Tuning a nanobody against a clostridial calycin

The target is a calycin from Clostridia, possibly a single domain of a larger protein. The site lies mostly on its beta strands and mixes hydrophobic and polar side chains.

Target sequence: MEVKINIQTIQYNEYGERNVIKVKATGTLYEKKDNTYVLYKEKEDGKETTTSIKIESNKVTIKRFGEINSTMIFKTNQTINSNYATPQGMFVVETKTTKLNIENKEDIIIDIDYDIQIMDMFRGRNIIKINIYNYSV

Starting nanobody (VHH): QVQLVESGGGLVQPGGSLRLSCAASGFTFHLSDMNWYRQVPGQGLEWVTSISTNGRTKYADSVKGRFTVSRDNPKSTVSLQMNSLKPEDTGVYYCMALLAGFFIYLHWGQGTQVTVSS

Computed backbone of the complex, before any changes:
């Protein structure tokens, strides 16, 4: 099923400074073994990235495939360590999900509040709202 | 495509100065934290300095008072003014862009060599 995806991230850095990041895409929604999957592609300056959002009852898994592959996992009150491979080495990404809300009806609304730390490079908090729908706005 | 191109490296005497530049393209520069790292021979990457999207700066203790980082969002450039250079500042300097939102966008430049030697 074709869907539209809107993602808003409110990011707070370690200094408390606030930034808003918005993403719009068109993708495909399908269901498999009681899980919902949303797949979409992005193209930035000729490079294509594919994103997969797996929606379970109390867990969201986001995988990206491109020049760099990554996996992020969100589950309330869980700290997850993920590896991020770059030409300069492997970096550990730590996420701690403090709130996860999933409304999976005709529209899908996902709210995620989490702390993120990328080794000694970045510390912050992200508040994400994902809207997945199949109508024009 | 994402590109980060460092320039301004070279050979300089102890006590001298260099200004590094990093030209960025292919991503949302104004939403990215910008960083300088250096690779010293025989050691891993060492963080040097960061500048946030709003211009807040942070420095490693080894470079405080000698190095100044700045950014020009309209021109998509970040600069590193290095003063009072020491032999231990020798290394390959990398510009790194980081946006740690819904996705992690982490991009490295190719590096520019800085050599501090008499």
């Amino acid at each position: 099923m074709e869907v539209k995806i809107n993602i808003q991230t409110i990011q707070y850095n370690e200094y408390g400074e606030r930034n808003v990041i918005k993403v719009k895409a068109t993708g495909t929604l399908y269901e498999k073994k009681d899980n919902t999957y949303v797949l979409y592609k992005e193209k930035e300056d000729g490079k294509e990235t594919t994103t997969s959002i797996k929606i379970e009852s109390n867990k969201v898994t986001i995988k990206r495939f491109g020049e760099i592959n990554s996996t992020m996992i969100f589950k309330t009150n869980q700290t997850i360590n993920s590896n991020y491979a770059t030409p300069q080495g492997m970096f550990v990404v730590e996420t701690k999900t403090t709130k996860l809300n999933i409304e999976n009806k005709e529209d899908i609304i996902i709210d995620i509040d989490y702390d993120i730390q990328i080794m000694d490079m970045f510390r912050g908090r992200n508040i994400i709202k994902i809207n997945i729908y199949n109508y024009s706005v | 495509q994402v590109q980060l191109v460092e320039s301004g490296g070279g050979l300089v005497q102890p006590g001298g100065s260099l200004r590094l530049s990093c030209a960025a393209s292919g991503f949302t520069f104004h939403l990215s934290d910008m960083n300088w790292y250096r690779q010293v021979p025989g050691q891993g990457l060492e963080w040097v300095t960061s500048i946030s999207t709003n211009g807040r700066t942070k420095y490693a203790d080894s470079v405080k008072g000698r190095f100044t980082v700045s950014r020009d969002n309209p021109k998509s450039t970040v600069s590193l003014q290095m003063n009072s250079l020491k032999p231990e500042d020798t290394g390959v300097y990398y510009c790194m862009a980081l946006l740690a939102g819904f996705f992690i966008y982490l991009h490295w430049g190719q590096g520019t060599q800085v050599t501090v030697s008499s």

Numbering runs sequentially along each chain, not by an antibody scheme. Initially, the binder's CDR3 lies against target residues including Ile7, Tyr84, Ile118 and Phe122, while CDR2 meets the target's Glu14, Tyr15, Glu17 and Asn19. All structures and binding changes here are computed predictions, not experimental observations. Each variant is made from and compared with the incumbent, the best design so far.

1. N54G/R56N/F102A improves predicted binding and becomes the incumbent. In CDR2, Gly54 gains a backbone hydrogen bond to target Glu17, and Asn56 replaces a salt bridge to that residue with a hydrogen bond. In CDR3, Ala102 gives up the phenylalanine's contacts with target Ile7, Ile62 and Ile130, keeps Ile128 and adds a backbone bond to Thr9. A smaller residue may let the loop settle closer, but this variant cannot separate the three mutations.

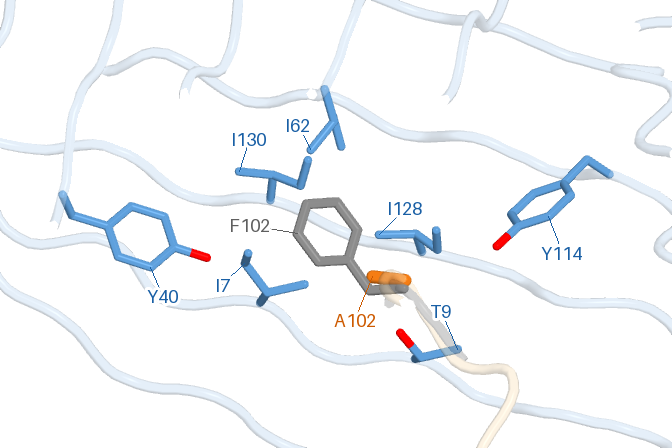
F102A near target Ile7, Thr9 and Ile128, with the old side chain gray, the new one orange and target residues blue. Dashes in these pictures mark polar contacts in a single prediction; the text goes by what most predictions agree on, which may be fewer bonds.

2. With G55P/G101Y/I104V, predicted binding is reduced. In CDR3, Tyr101 touches target Glu44 but lacks glycine's backbone bonds to Tyr114 and Asn126. Binder Val104 reaches target Ile116 and Ile118 but loses Met72, Tyr84 and Val93, and CDR2's Pro55 makes no lasting contact. The whole nanobody shifts, so blame is hard to assign.

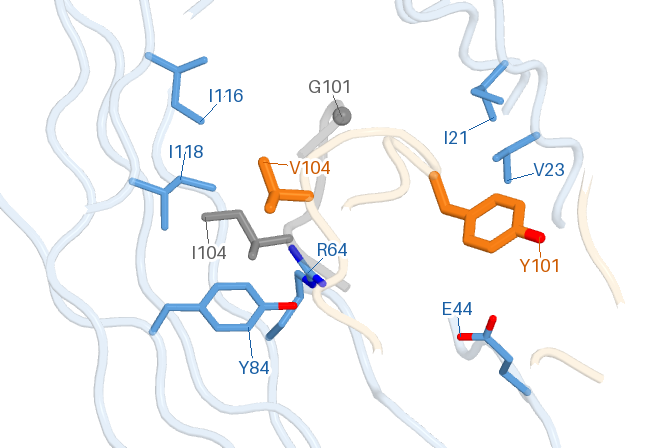
I104V and G101Y with target Glu44, Tyr84, Ile116 and Ile118.

3. G54R is far inferior by the score. The CDR2 arginine rests against target Tyr15 and Glu17 without forming a salt bridge, and glycine's backbone bond to Glu17 disappears. Binder Thr53 also loses its hydrogen bond to target Asn19. The long side chain probably disturbs the turn, despite a charge that looks complementary.

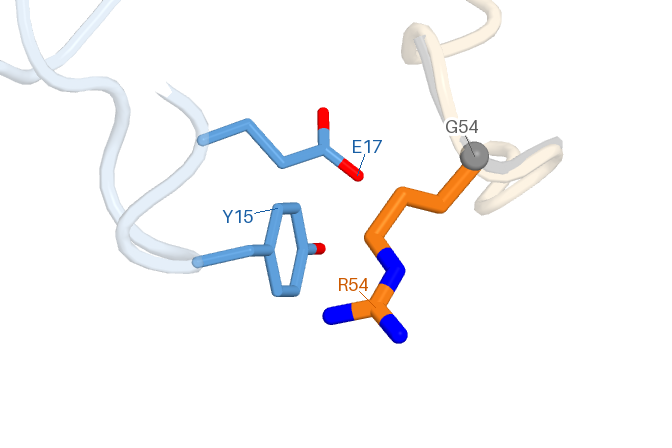
G54R beside target Tyr15 and Glu17, with the old binder overlaid on the new pose.

4. D33T leaves predicted binding essentially unchanged, and the incumbent stays. The CDR1 aspartate lies against target Phe122, whereas threonine only grazes Met121 and Phe122. Elsewhere, binder Ile104 gains a backbone bond to target Tyr84 and loses touch with Val93. Aspartate's charge appears dispensable here.

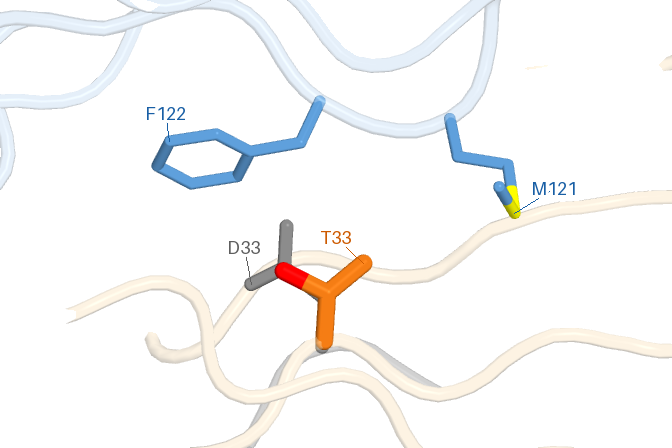
D33T next to target Met121 and Phe122.

5. Predicted binding is reduced for S50W/A100T/A102V. In CDR2, Trp50 reaches target Asn13 and Tyr15, where serine had no stable partner. In CDR3, Thr100 still bonds to target Gln11 and Asn126 but exchanges Phe122 for Ile116. Binder Val102 adds target Ile62 and loses the backbone bond to Thr9. The binder moves, suggesting that the added bulk is accommodated at the expense of the existing fit.

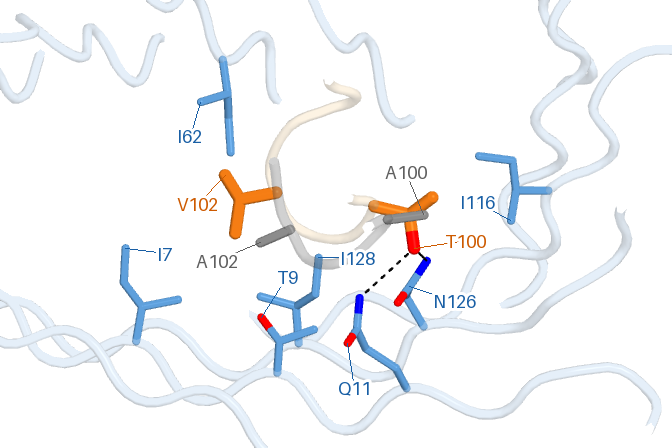
A100T and A102V among target Thr9, Gln11, Ile62 and Asn126.

6. L106M greatly improves predicted binding and is carried forward. This CDR3 side chain keeps its contact with target Phe91 and trades Thr86 for Tyr84. Nearby, binder Ile104 gains backbone bonds to target Arg64 and Tyr84, and binder Leu98 regains target Phe122. Flexible, unbranched methionine plausibly fits the two aromatic rings better and helps seat the loop. Those neighboring gains also appeared with G54R, however, so they cannot be the whole explanation.

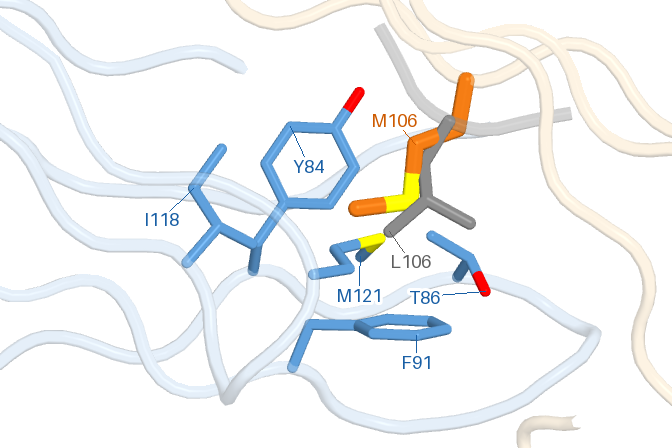
L106M with target Tyr84, Thr86 and Phe91.

7. A102G is inferior to the new incumbent by the score. Glycine keeps the backbone bond to target Thr9 and adds one to Tyr114, but binder Gly101 loses its own bond to that tyrosine. Alanine's contact with target Ile128 also goes, as do those of binder Phe103 with target Tyr40 and Thr51. The methyl group probably fills a small space and steadies CDR3.

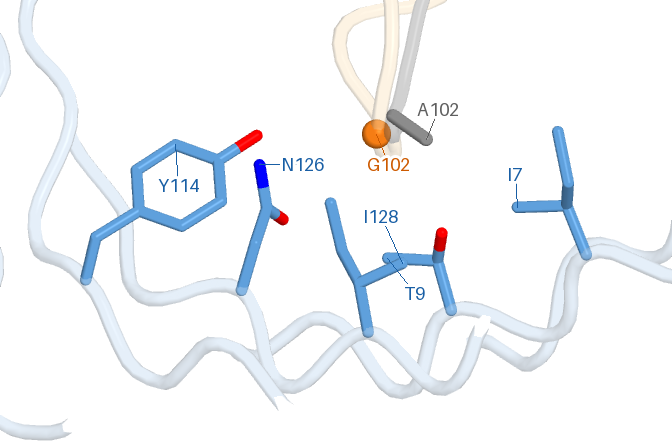
A102G near target Thr9, Tyr114 and Ile128.

8. For S52T/M96Q/G101Y, predicted binding is sharply reduced. In CDR2, Thr52 preserves serine's contacts with target Tyr15 and Glu17. In CDR3, Tyr101 adds contacts with target Thr9, Gln11 and Ile21, while binder Leu99 loses Ile21. Binder Gln96 scarcely reaches target Met121, which methionine lay against. Crowding by tyrosine and the weakened hydrophobic contact are both plausible causes.

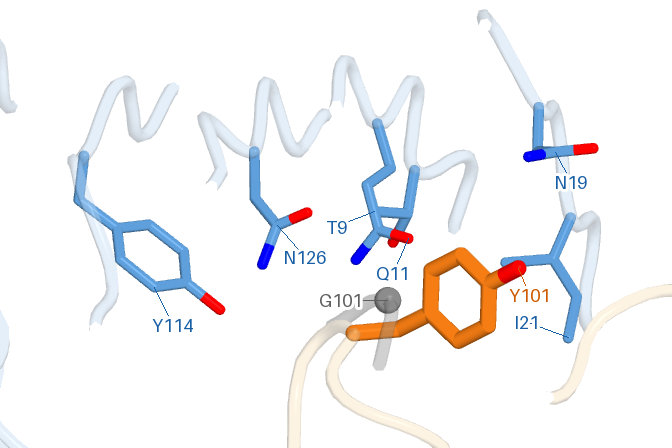
G101Y with target Thr9, Gln11, Ile21 and Tyr114.

9. L31I/N35P/L98Q comes out far inferior by the score. In CDR1, Ile31 bonds through its backbone to target Asn19 but leaves Ile21, and binder Pro35 loses a faint contact with target Met121. In CDR3, Leu98 sat against target Ile118, Met121 and Phe122, a patch that glutamine only skims. A polar amide likely suits this greasy surface poorly, though proline could also distort the nanobody's own strand.

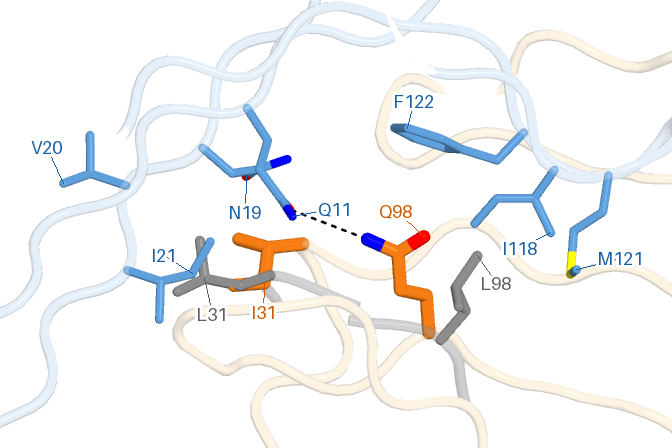
L98Q and L31I with target Asn19, Ile21, Ile118 and Phe122.

10. T53P/G101Y/Y105P strongly reduces predicted binding. Each mutation removes hydrogen bonding: binder Thr53 to target Glu17 and Asn19, binder Gly101 to target Tyr114, and CDR3's Tyr105 to target Glu42. The prolines offer little or no contact in return and restrict their loops. The new tyrosine leans on target Gln11 and Ile21, apparently without compensating.

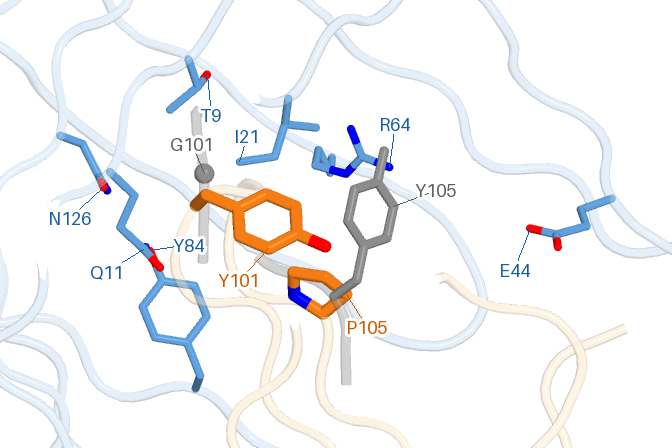
G101Y and Y105P with target Gln11, Ile21, Glu44 and Arg64.

11. With D33Y/F103Y/I104V, predicted binding is much reduced. Binder Tyr33 keeps target Phe122 and adds a hydrogen bond to Asn13. In CDR3, Phe103 was nestled among target Ile7, Tyr40, Thr51 and Ile62, whereas tyrosine bonds to Glu42 and Arg64 instead. Binder Val104 loses target Met72 and the backbone bond to Arg64. The new polar bonds seem a poor exchange for hydrophobic burial.

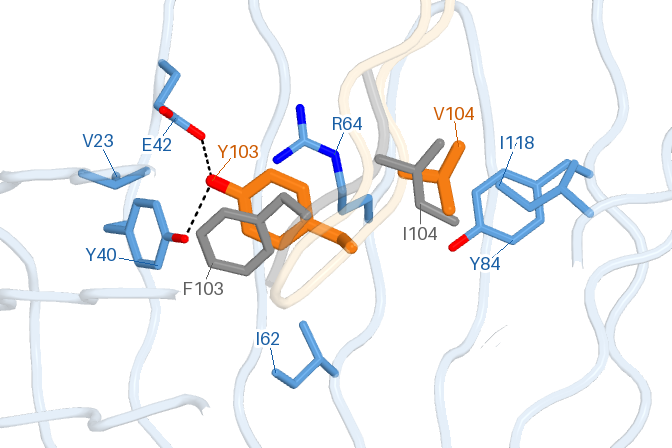
F103Y and I104V among target Tyr40, Glu42, Arg64 and Tyr84.

12. L98Y is far inferior by the score. Tyrosine touches target Ile118, Met121 and Phe122 just as leucine did, so its own contacts do not explain the drop. Next door, binder Leu99 loses target Ile21, and binder Ala100 loses its backbone bond to target Gln11. The larger ring may push this stretch of CDR3 out of place.

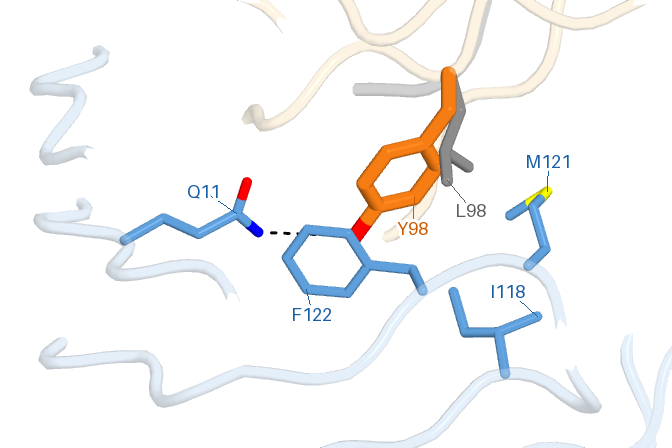
L98Y beside target Gln11, Ile118, Met121 and Phe122.

13. After G54N, predicted binding is about unchanged, so glycine stays. Restoring the starting asparagine replaces the backbone bond to target Glu17 with a simple contact, and binder Thr53 loses its bond to Glu17 too. These bonds appear to matter little, which hints that the first variant's gain came from R56N, F102A or both.

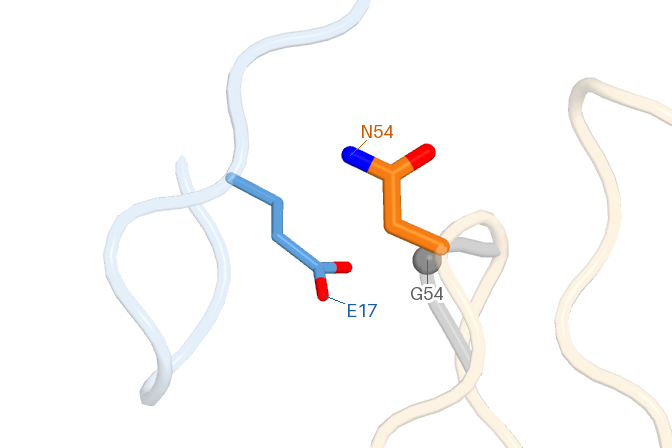
G54N next to target Glu17.

14. D33L/M96V/M106I greatly reduces predicted binding. Binder Leu33 adds a contact with target Met121, but the shorter Val96 no longer reaches it. Binder Ile106 keeps target Phe91 and loses Tyr84, while binder Tyr105 lets go of target Glu42. Beta-branched residues probably lack the reach and flexibility of the two methionines, although no mutation is isolated here.

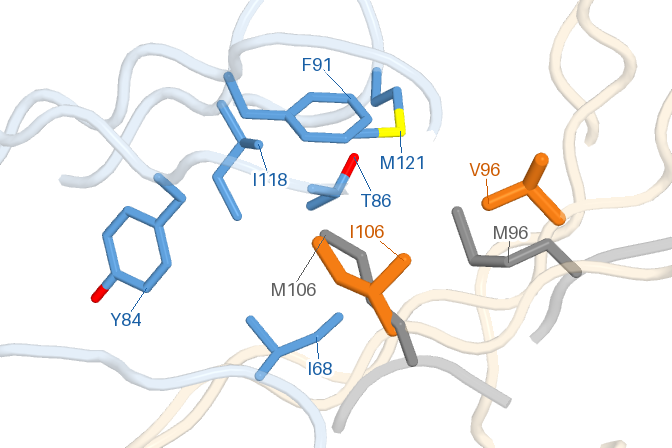
M106I and M96V with target Tyr84, Phe91 and Met121.

15. By the score, T53L/F103Y/I104V is far inferior. Binder Leu53 touches target Glu17 but has no hydroxyl to bond with it or Asn19. Binder Tyr103 again trades a largely hydrophobic seat for hydrogen bonds, now to target Tyr40 and Glu42, and binder Val104 again loses target Met72 and Arg64. The recurring CDR3 pair is suspect, but the CDR2 loss may contribute.

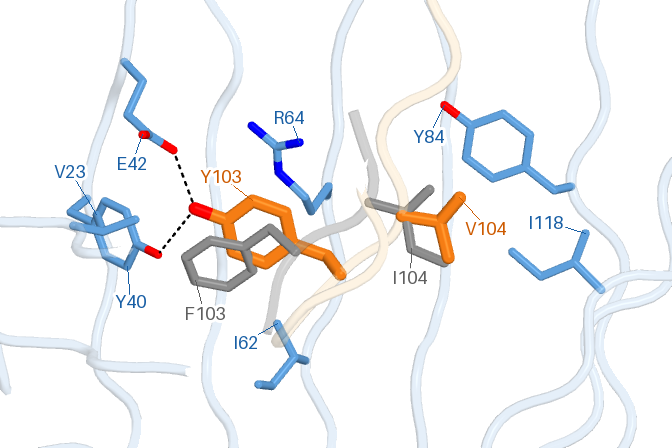
I104V and F103Y with target Tyr40, Glu42, Ile62 and Arg64.

16. L31Y reduces predicted binding. The CDR1 leucine touched target Asn19 and Ile21. Tyrosine keeps Ile21, bonds through its backbone to Asn19 and adds a hydrogen bond to the backbone of target Val20. However, binder Thr53 loses its bonds to target Glu17 and Asn19, suggesting that the larger residue gains its contacts at CDR2's expense.

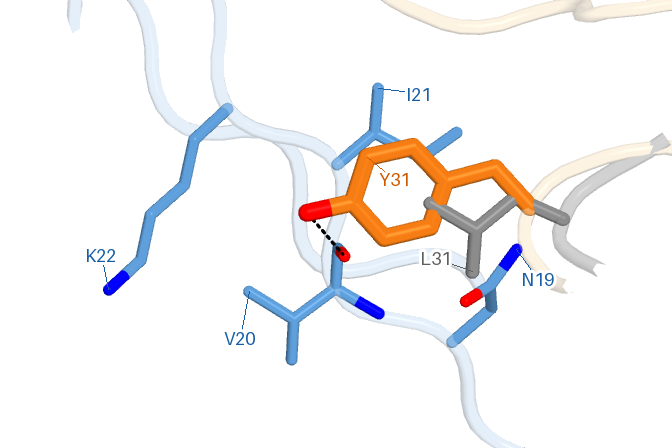
L31Y alongside target Asn19, Val20, Ile21 and Lys22.

The best design overall is variant 6, carrying N54G/R56N/F102A/L106M. Its predicted binding is greatly improved over the start, and its interface is modelled with confidence.

Final sequence: QVQLVESGGGLVQPGGSLRLSCAASGFTFHLSDMNWYRQVPGQGLEWVTSISTGGNTKYADSVKGRFTVSRDNPKSTVSLQMNSLKPEDTGVYYCMALLAGAFIYMHWGQGTQVTVSS

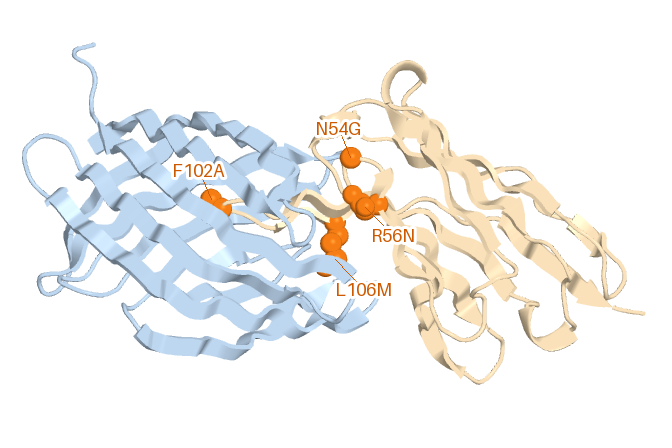
The final complex, with the target pale blue, the binder pale orange and side chains that differ from the start as orange spheres.

Against this target, the predictions favor a closely fitted, mostly hydrophobic CDR3. Single mutations give the clearest guidance: methionine at binder position 106 against target Tyr84 and Phe91, leucine over tyrosine at 98 against target Ile118, Met121 and Phe122, and alanine over glycine at 102. Combined mutations suggest, less firmly, keeping the binder's Met96, Phe103 and Ile104 for hydrophobic contact, its small Ala100 and Gly101 for backbone bonding, and its Tyr105 for target Glu42.

In CDR2, the predictions favor compact polar residues facing target Glu17 and Asn19, with threonine at binder position 53 and glycine or asparagine, rather than arginine, at 54. In CDR1, leucine is preferred to tyrosine at 31, while 33 accepts aspartate or threonine. The predictions discourage extra bulk that adds local contacts while displacing neighbors and, more tentatively, new prolines or polar groups on the hydrophobic patches.